# Shaping a nanobody against GldC

The target is GldC, a gliding motility protein from a Flavobacteriales bacterium, and the sequence used here may cover just one domain of it.

Target sequence: MKKEIKFTVTLDENHIPEKLEWTASEGGGVSQEEIKALMISVWDGNEKVAKRVDLWTKEMMVDEMKYFHFQTLMTLADSLDQSTKENVVAEKIRKFGMQIGKEMDILTK

Starting nanobody (VHH): DVQLVESGGGLVQPGGSLRLSCAASESIFRSKIMAWYRQGPGEQRELVAVIAKDDESLYADSVKGRFTISRDNAKNMVYLLMSNLRPEDTAVYYCNRLGRTPWGQGTQVTVSS

Here is the predicted structure of the unmutated complex.
Amino acid sequence: MKKEIKFTVTLDENHIPEKLEWTASEGGGVSQEEIKALMISVWDGNEKVAKRVDLWTKEMMVDEMKYFHFQTLMTLADSLDQSTKENVVAEKIRKFGMQIGKEMDILTK
Amino acid sequence: DVQLVESGGGLVQPGGSLRLSCAASESIFRSKIMAWYRQGPGEQRELVAVIAKDDESLYADSVKGRFTISRDNAKNMVYLLMSNLRPEDTAVYYCNRLGRTPWGQGTQVTVSS
Repeated sequence: MKKEIKFTVTLDENHIPEKLEWTASEGGGVSQEEIKALMISVWDGNEKVAKRVDLWTKEMMVDEMKYFHFQTLMTLADSLDQSTKENVVAEKIRKFGMQIGKEMDILTK
Repeated sequence: DVQLVESGGGLVQPGGSLRLSCAASESIFRSKIMAWYRQGPGEQRELVAVIAKDDESLYADSVKGRFTISRDNAKNMVYLLMSNLRPEDTAVYYCNRLGRTPWGQGTQVTVSS
């Protein structure tokens, strides 16, 4: 079975992202929705490097970007835990993430 | 499919209280971080509270001092105790693994006289 994920970036005249869209094709149907930001990390097995694409539109607010980083960091810790069983490292990342949420003033005790 | 079920919503007067509950399947609750989000009419979904497995919790400024998130790991439950409710708290409330799919259907909270 094959599934497809597509990202479409529309640029303005200064080559700045104006619109981001994503779709996923699967047996349950295709959803297409506009998004404000994306962070993609892909592992190149030949070069042994994580290649990244980080994009956001002009509509992405600073506070939204802070929430995005916070949530990404926390779920990255879960992914590390699940994929490698590095439980102690993952917990350190989660604790750091909670501290960062406070330091960026998006969450309080 | 998805086993996130929010409940406990309802109609309440300003200043009132409600306790929301979230039942999660064991596989979902295995996540170390759980959260509550809400989405008001015509608004974007926003993070309200987050709780770690050791019960460390953080809140959005808009609910600080009025809402309390808690969890019962033995029962795979997450709760949101809401007090001193305001009309601005009117929203559909969702519990979630900090933004990850799947989402439940949410539970409606309406604060109105």

Residues are numbered sequentially along each chain, not by an antibody scheme. The site on the target combines helical residues, including Phe70, Met74, Asp78, Arg94, Lys95 and Met98, with loop residues such as Leu107, Thr108 and Lys109.

All structures and effects of sequence changes here are computed predictions, not measurements. Every mutation is in the nanobody, and each candidate is built from and compared with the best so far, called the working design.

## Ser57Arg and Leu58Lys

In CDR2, Ser57 only grazes the target, while Leu58 nestles against the target's Met98, Lys102, Leu107, Thr108 and Lys109. What would you expect Ser57Arg with Leu58Lys to do to binding, if anything?

The pair is predicted to weaken it greatly, and no reliable pose emerges. Adding positive charges beside the target's lysines may be unfavorable, though neither mutation can be singled out.

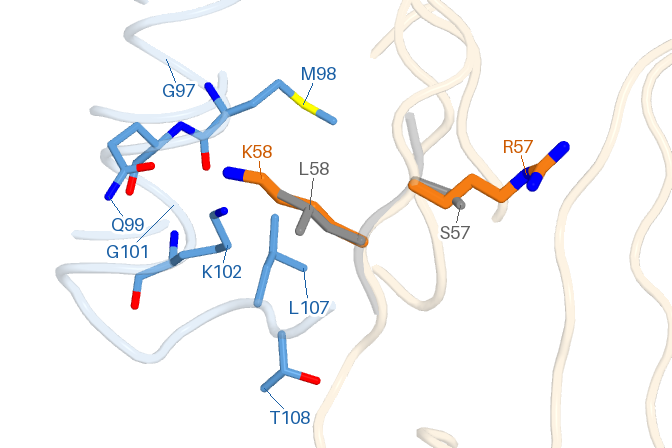
Ser57Arg and Leu58Lys laid onto the earlier pose near the target's Met98, Lys102 and Leu107, with old side chains gray, new ones orange and target residues blue. Here and below, any dashes link polar atoms that lie close in one sampled model; some don't hold up in repeat predictions, and the text doesn't count them.

## Glu56Asp

Glu56, also in CDR2, rests against the target's Met98. Is Glu56Asp, which shortens the side chain but keeps its charge, likely to strengthen binding?

No, it is predicted to be neutral, and the working design stays. Asp56 still meets Met98 and forms a salt bridge with the target's Lys109, while the binder's Leu58 loses touch with the target's Lys102. Either acid seems to suit this lysine-rich neighborhood.

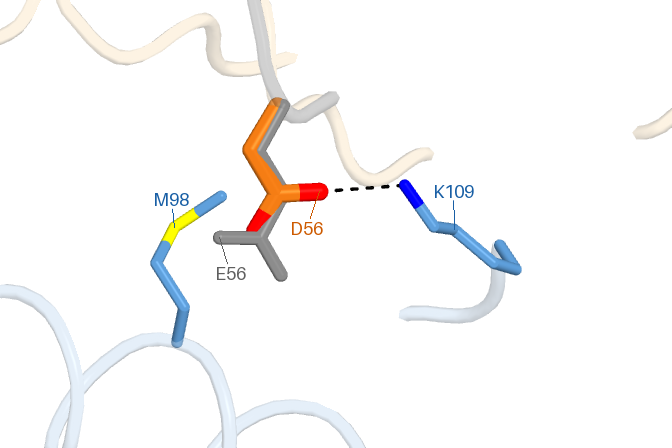
Glu56Asp with the target's Met98 and Lys109.

## Leu58Phe

Leu58 lies between the target's Met98 and the loop around Leu107. Should Leu58Phe, which puts an aromatic ring there, be expected to bind worse than the working design?

Yes, far worse in the prediction, with no trustworthy placement on the target. Both side chains are hydrophobic, so the likely trouble is shape: a broad, rigid ring may not fit where branched leucine does.

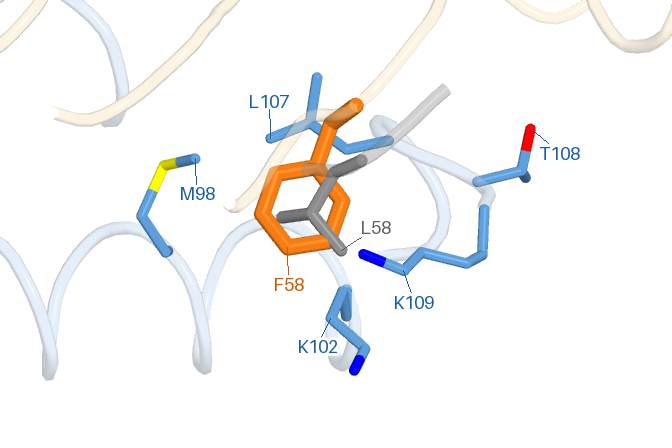
Leu58Phe with the target's Met98, Lys102 and Leu107.

## Ser57Gln and Leu98Ile

Ser57 sits at the edge of the interface, and Leu98 in CDR3 presses on the target's Phe70 and Met74. Do you predict gain, loss or no change from Ser57Gln with Leu98Ile?

Essentially no change is predicted, so neither is kept. Gln57 merely brushes the target, while Ile98 retains both partners and adds the target's Gln71. The binder's Ser31 and Tyr37 lose their hydrogen bonds, perhaps offsetting the extra packing.

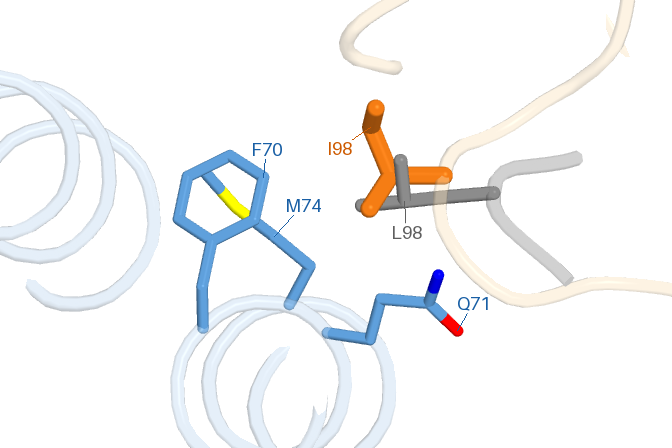
Leu98Ile with the target's Phe70, Gln71 and Met74.

## Leu58Tyr

Leu58 touches the target's Met98 and Leu107, along with polar neighbors such as Thr108. Does Leu58Tyr, offering a ring with a hydroxyl, compromise predicted recognition of the target?

Yes, predicted recognition suffers severely, and the complex cannot be modelled with confidence. As with phenylalanine, the ring probably fits poorly, and the hydroxyl does not rescue it.

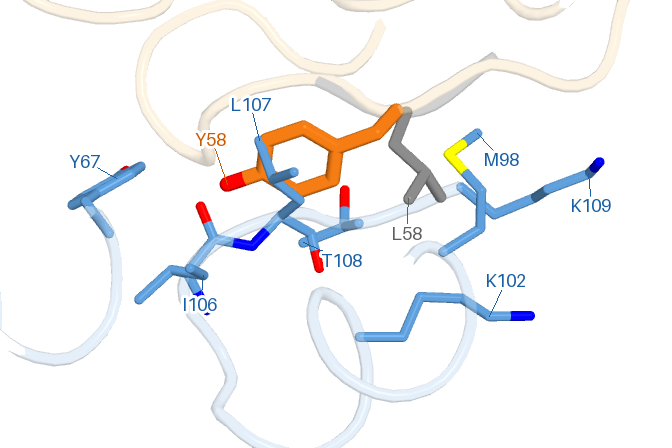
Leu58Tyr laid onto the earlier pose near the target's Met98, Lys102 and Leu107.

## Ile33Tyr and Leu98Gly

Ile33 in CDR1 contacts the target's Met74 and Arg94, and the binder's Leu98 covers the target's Phe70 and Met74. Is a candidate with Ile33Tyr and Leu98Gly worth synthesizing in the hope of tighter binding?

No, it is predicted to bind worse. Tyr33 keeps Met74 and trades Arg94 for the target's Met98, while Gly98 hardly reaches the target. Losing leucine's hydrophobic cover is a plausible cause, but the tyrosine could contribute.

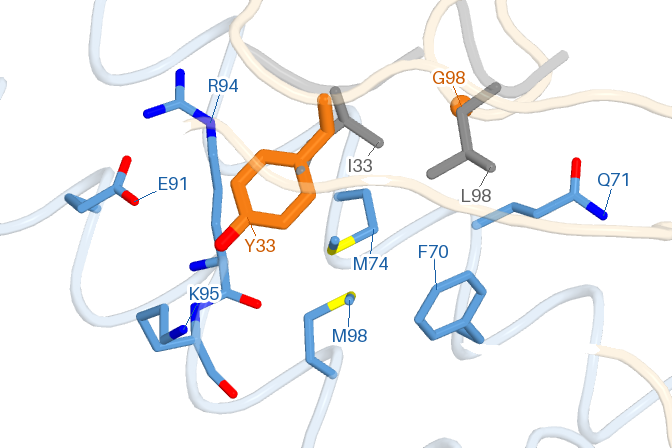
Ile33Tyr and Leu98Gly with the target's Phe70, Met74, Arg94 and Met98.

## Ser31Phe and Gly99Leu

Ser31 in CDR1 hydrogen-bonds to the target's Asp78, and Gly99 in CDR3 skims the target's Gln71. How would you expect Ser31Phe and Gly99Leu together to affect binding?

They are predicted to weaken it sharply, leaving no dependable pose. Phenylalanine cannot make serine's side-chain hydrogen bond, and leucine adds bulk where the loop may need glycine's flexibility. Either could be responsible.

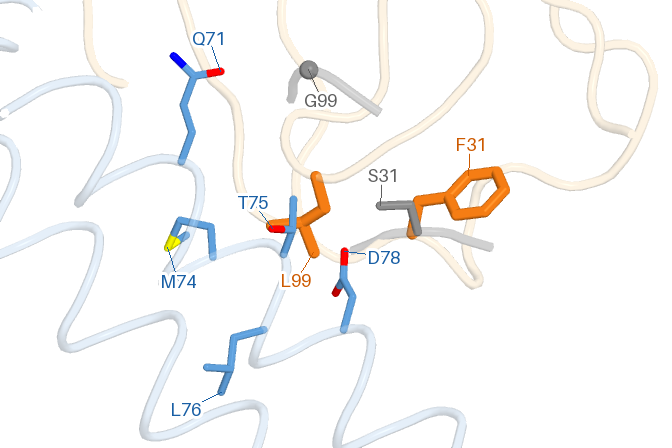
Ser31Phe and Gly99Leu laid onto the earlier pose near the target's Gln71, Thr75 and Asp78.

## Ser57Ala

Ser57 makes only glancing contact with the target's Met98, Thr108 and Lys109. Is removing its hydroxyl through Ser57Ala likely to strengthen binding?

No, the prediction is about the same, and serine stays. Ala57 touches the same residues just as lightly, which suggests the hydroxyl contributes little. Nearby, the binder's Glu56 gains a salt bridge to the target's Lys102, without evident benefit.

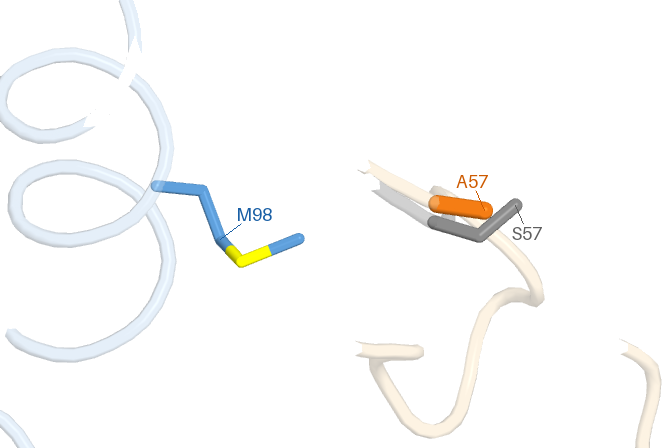
Ser57Ala beside the target's Met98.

## Leu98Arg

Leu98 lies on the target's Phe70 and Met74. In deciding what to keep, should we expect Leu98Arg to bind worse than the working design?

Yes, it is predicted to bind much worse, and no convincing pose is found. Arginine brings a long, charged side chain to a greasy patch, where shedding its water would probably be costly.

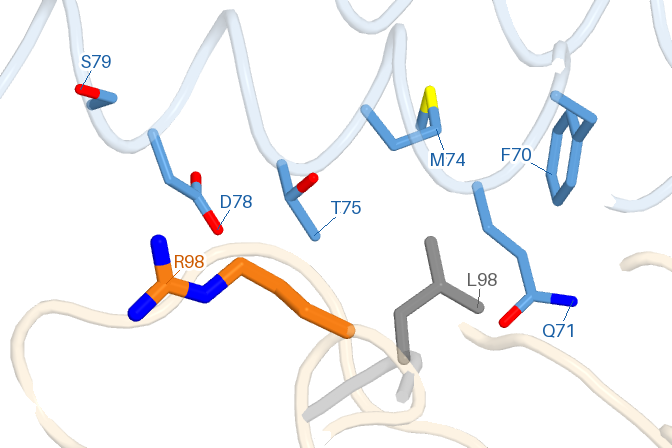
Leu98Arg laid onto the earlier pose near the target's Phe70, Gln71 and Met74.

## Ala52Leu

Ala52 in CDR2 has no consistent contact with the target. Would you predict gain, loss or no change from Ala52Leu?

A gain is predicted, and this candidate becomes the working design. Leu52 reaches the target's Arg94, Lys95 and Met98, and the binder's Glu56 now forms a salt bridge with Lys95. Leucine probably fills an empty space, lying against methionine and the hydrocarbon stems of the basic residues. Even charged side chains can offer nonpolar surface.

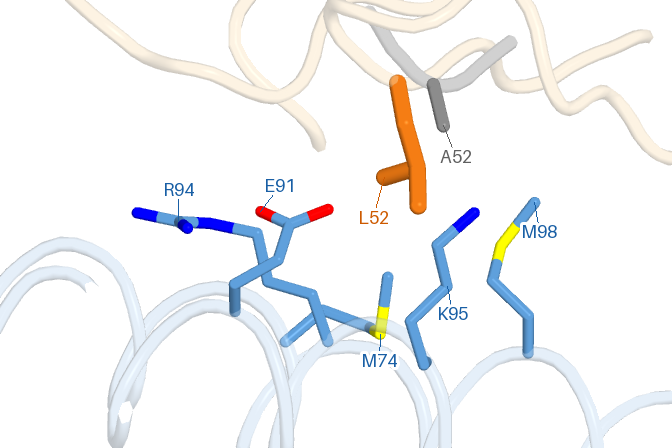
Ala52Leu with the target's Arg94, Lys95 and Met98.

## Ser57Glu and Gly99Asp

With Leu52 in place, Ser57 lightly touches the target's Met98 and Lys109, and Gly99 grazes its Gln71. Do Ser57Glu and Gly99Asp, both adding negative charge, compromise predicted recognition?

Yes, badly, and the prediction settles on no credible pose. Both candidates that replace Gly99 fare poorly, hinting that glycine matters, but each carries another mutation, so the cause remains open.

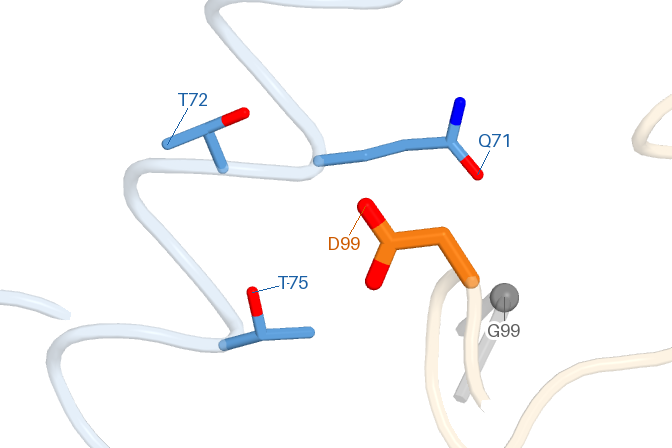
Gly99Asp laid onto the earlier pose near the target's Gln71, Thr72 and Thr75.

## Ser57Ile and Arg97Gly

Ser57 borders the target's Met98 and Lys109, and Arg97 in CDR3 only just reaches the target's Thr75. Is Ser57Ile with Arg97Gly worth making if the aim is tighter predicted binding?

No, it is predicted to bind far worse. Ile57 remains peripheral and Gly97 makes no lasting contact. Elsewhere, the binder's Ile33, Leu52 and Tyr59 each lose some packing. The mutated residues' own contacts do not explain so large a drop; Arg97 might support the loop's shape.

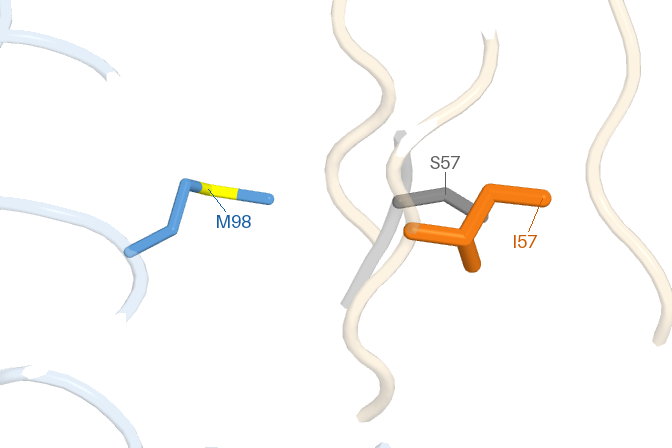
Ser57Ile beside the target's Met98.

## Leu58Glu

Leu58 sits against the target's Met98 and Leu107, flanked by the target's Lys102 and Lys109. What would you expect the acid introduced by Leu58Glu to do to binding?

It is predicted to weaken binding greatly, with no reliable pose. The nearby lysines apparently cannot compensate for losing leucine. Together with the aromatic results, this suggests the position needs both nonpolar character and a particular shape.

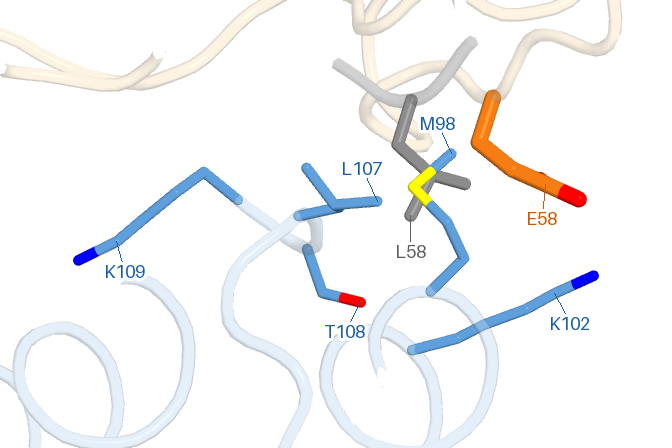
Leu58Glu with the target's Met98, Lys102, Leu107 and Lys109.

## Lys32Arg and Leu98Arg

Lys32 in CDR1 forms a salt bridge with the target's Asp81 and lies against its like-charged Arg94. Leu98 now contacts the target's Gln71 and Met74. Is Lys32Arg with Leu98Arg likely to strengthen binding?

No, a large weakening is predicted, and the binder's placement becomes uncertain. Leu98Arg alone did much the same in the starting design, so it may suffice here, and we learn little about Lys32Arg.

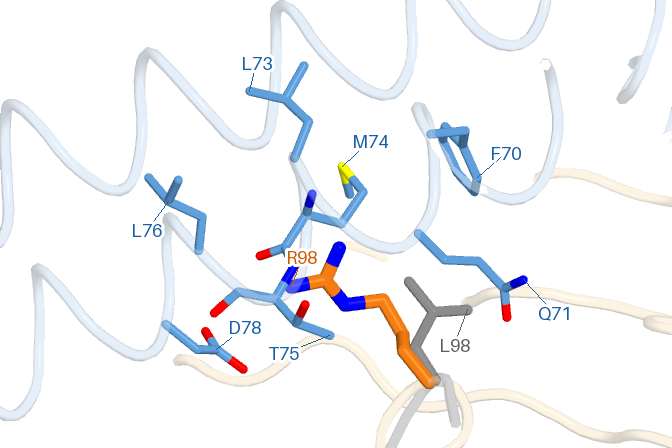
Leu98Arg laid onto the earlier pose near the target's Phe70, Gln71 and Met74.

## Asp54Ala and Glu56Trp

In CDR2, Asp54 and Glu56 both form salt bridges with the target's Lys95. Asp54 is also near the target's like-charged Glu91, and Glu56 touches its Met98. Should Asp54Ala with Glu56Trp be expected to bind worse than the working design?

Yes, far worse by prediction, and no pose can be trusted. Removing both acidic partners of Lys95 is a likely reason, although tryptophan's bulk may also matter.

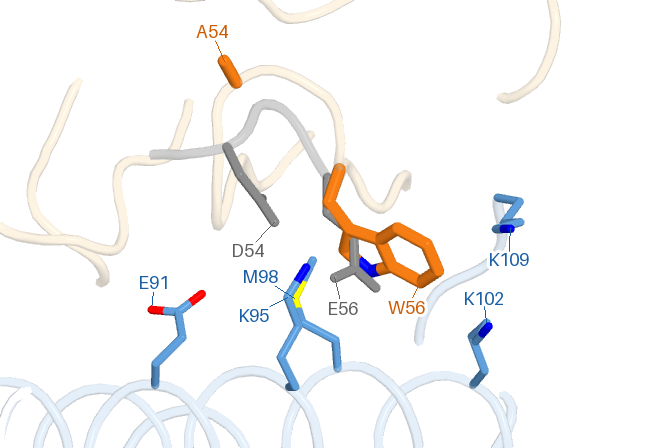
Asp54Ala and Glu56Trp laid onto the earlier pose near the target's Glu91, Lys95 and Met98.

## Leu58Phe alongside Leu52

Leu58 still contacts the target's Met98, Lys102 and the loop from Leu107 to Lys109. With Leu52 now nearby, do you predict gain, loss or no change from Leu58Phe?

A large loss is predicted, again without a dependable pose. The added packing at position 52 does not seem to make a ring at 58 any easier to accommodate.

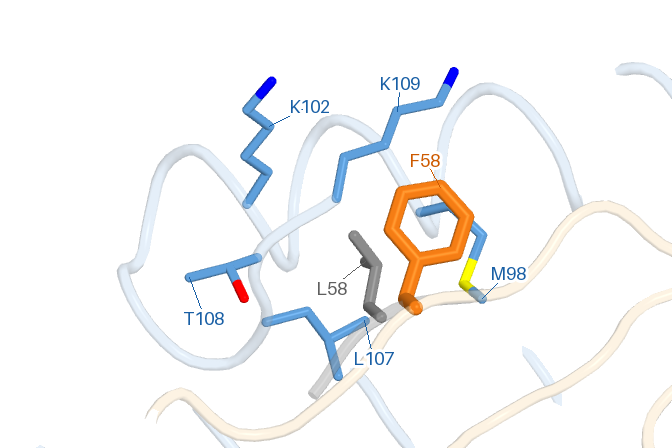
Leu58Phe with the target's Met98, Lys102 and Leu107.

## Glu56Arg

Glu56 pairs with the target's Lys95 and leans on its Met98. Does reversing the charge through Glu56Arg compromise predicted recognition?

Yes, it is predicted to be severely compromised, and no convincing complex forms in the model. Arginine probably turns attraction to the target's lysines into repulsion. Since aspartate was tolerated earlier, negative charge seems to matter more than exact length.

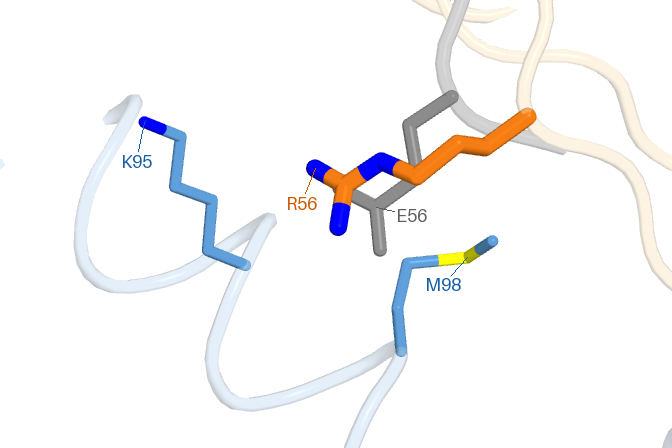
Glu56Arg with the target's Lys95 and Met98.

## Ile33Thr and Leu98Ile

Ile33 contacts the target's Met74, Asp78 and Arg94, while Leu98 contacts the target's Gln71 and Met74. Is Ile33Thr with Leu98Ile worth synthesizing for tighter predicted binding?

Yes, it is predicted to bind better and becomes the working design. The smaller Thr33 touches only Met74, while Ile98 adds the target's Phe70. The binder's Lys32 shifts onto the target's Asp78, losing its salt bridge to Asp81 and its packing against Arg94, and the binder's Ser31 loses its hydrogen bond.

Better coverage of the hydrophobic patch may outweigh these losses. However, Leu98Ile was neutral alongside Ser57Gln, and neither mutation was tried alone, so the credit belongs to the pair.

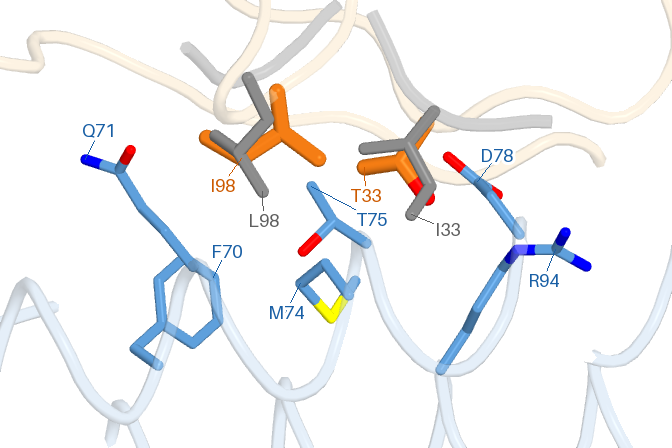
Ile33Thr and Leu98Ile with the target's Phe70, Gln71, Met74 and Asp78.

## The resulting design

The best design overall carries Ile33Thr, Ala52Leu and Leu98Ile. It is predicted to bind far better than the starting nanobody, though confidence in its modelled interface is only moderate.

Final sequence: DVQLVESGGGLVQPGGSLRLSCAASESIFRSKTMAWYRQGPGEQRELVAVILKDDESLYADSVKGRFTISRDNAKNMVYLLMSNLRPEDTAVYYCNRIGRTPWGQGTQVTVSS

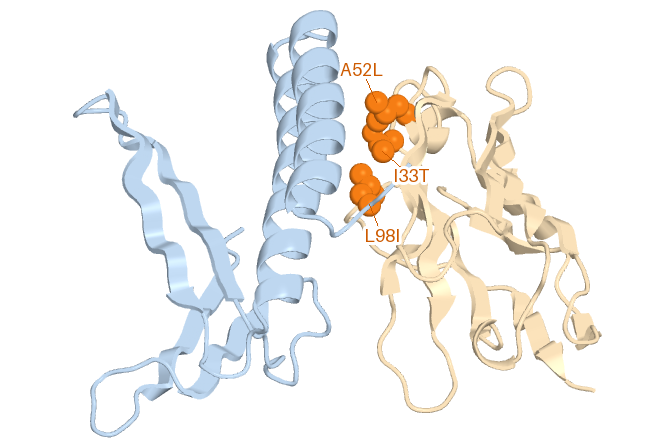
The whole final complex, with the target pale blue, the binder pale orange and the side chains that differ from the start as orange spheres.

## What GldC wants from a binder

The predictions favor branched, nonaromatic hydrophobic side chains on two patches. Around the target's Met98, that means leucine at binder positions 52 and 58, supported by Val50. Over the target's Phe70 and Met74, it means isoleucine or leucine at 98, with Thr33 alongside in the best design.

They also favor complementary charges at the edges: acids at binder positions 54 and 56 facing the target's Lys95, and the binder's Arg100 facing the target's Asp78. The binder's Leu47 against the target's Tyr67 and Leu107, and the backbone hydrogen bond from its Tyr59 to the target's Thr108, persist from start to finish but were never varied. Position 57 appears to contribute little directly and accepts alanine.

The predictions argue against rings or charges at binder position 58 and against arginine at 56 or 98. Keeping the binder's Arg97 and Gly99 is also prudent, although the evidence there comes only from paired mutations.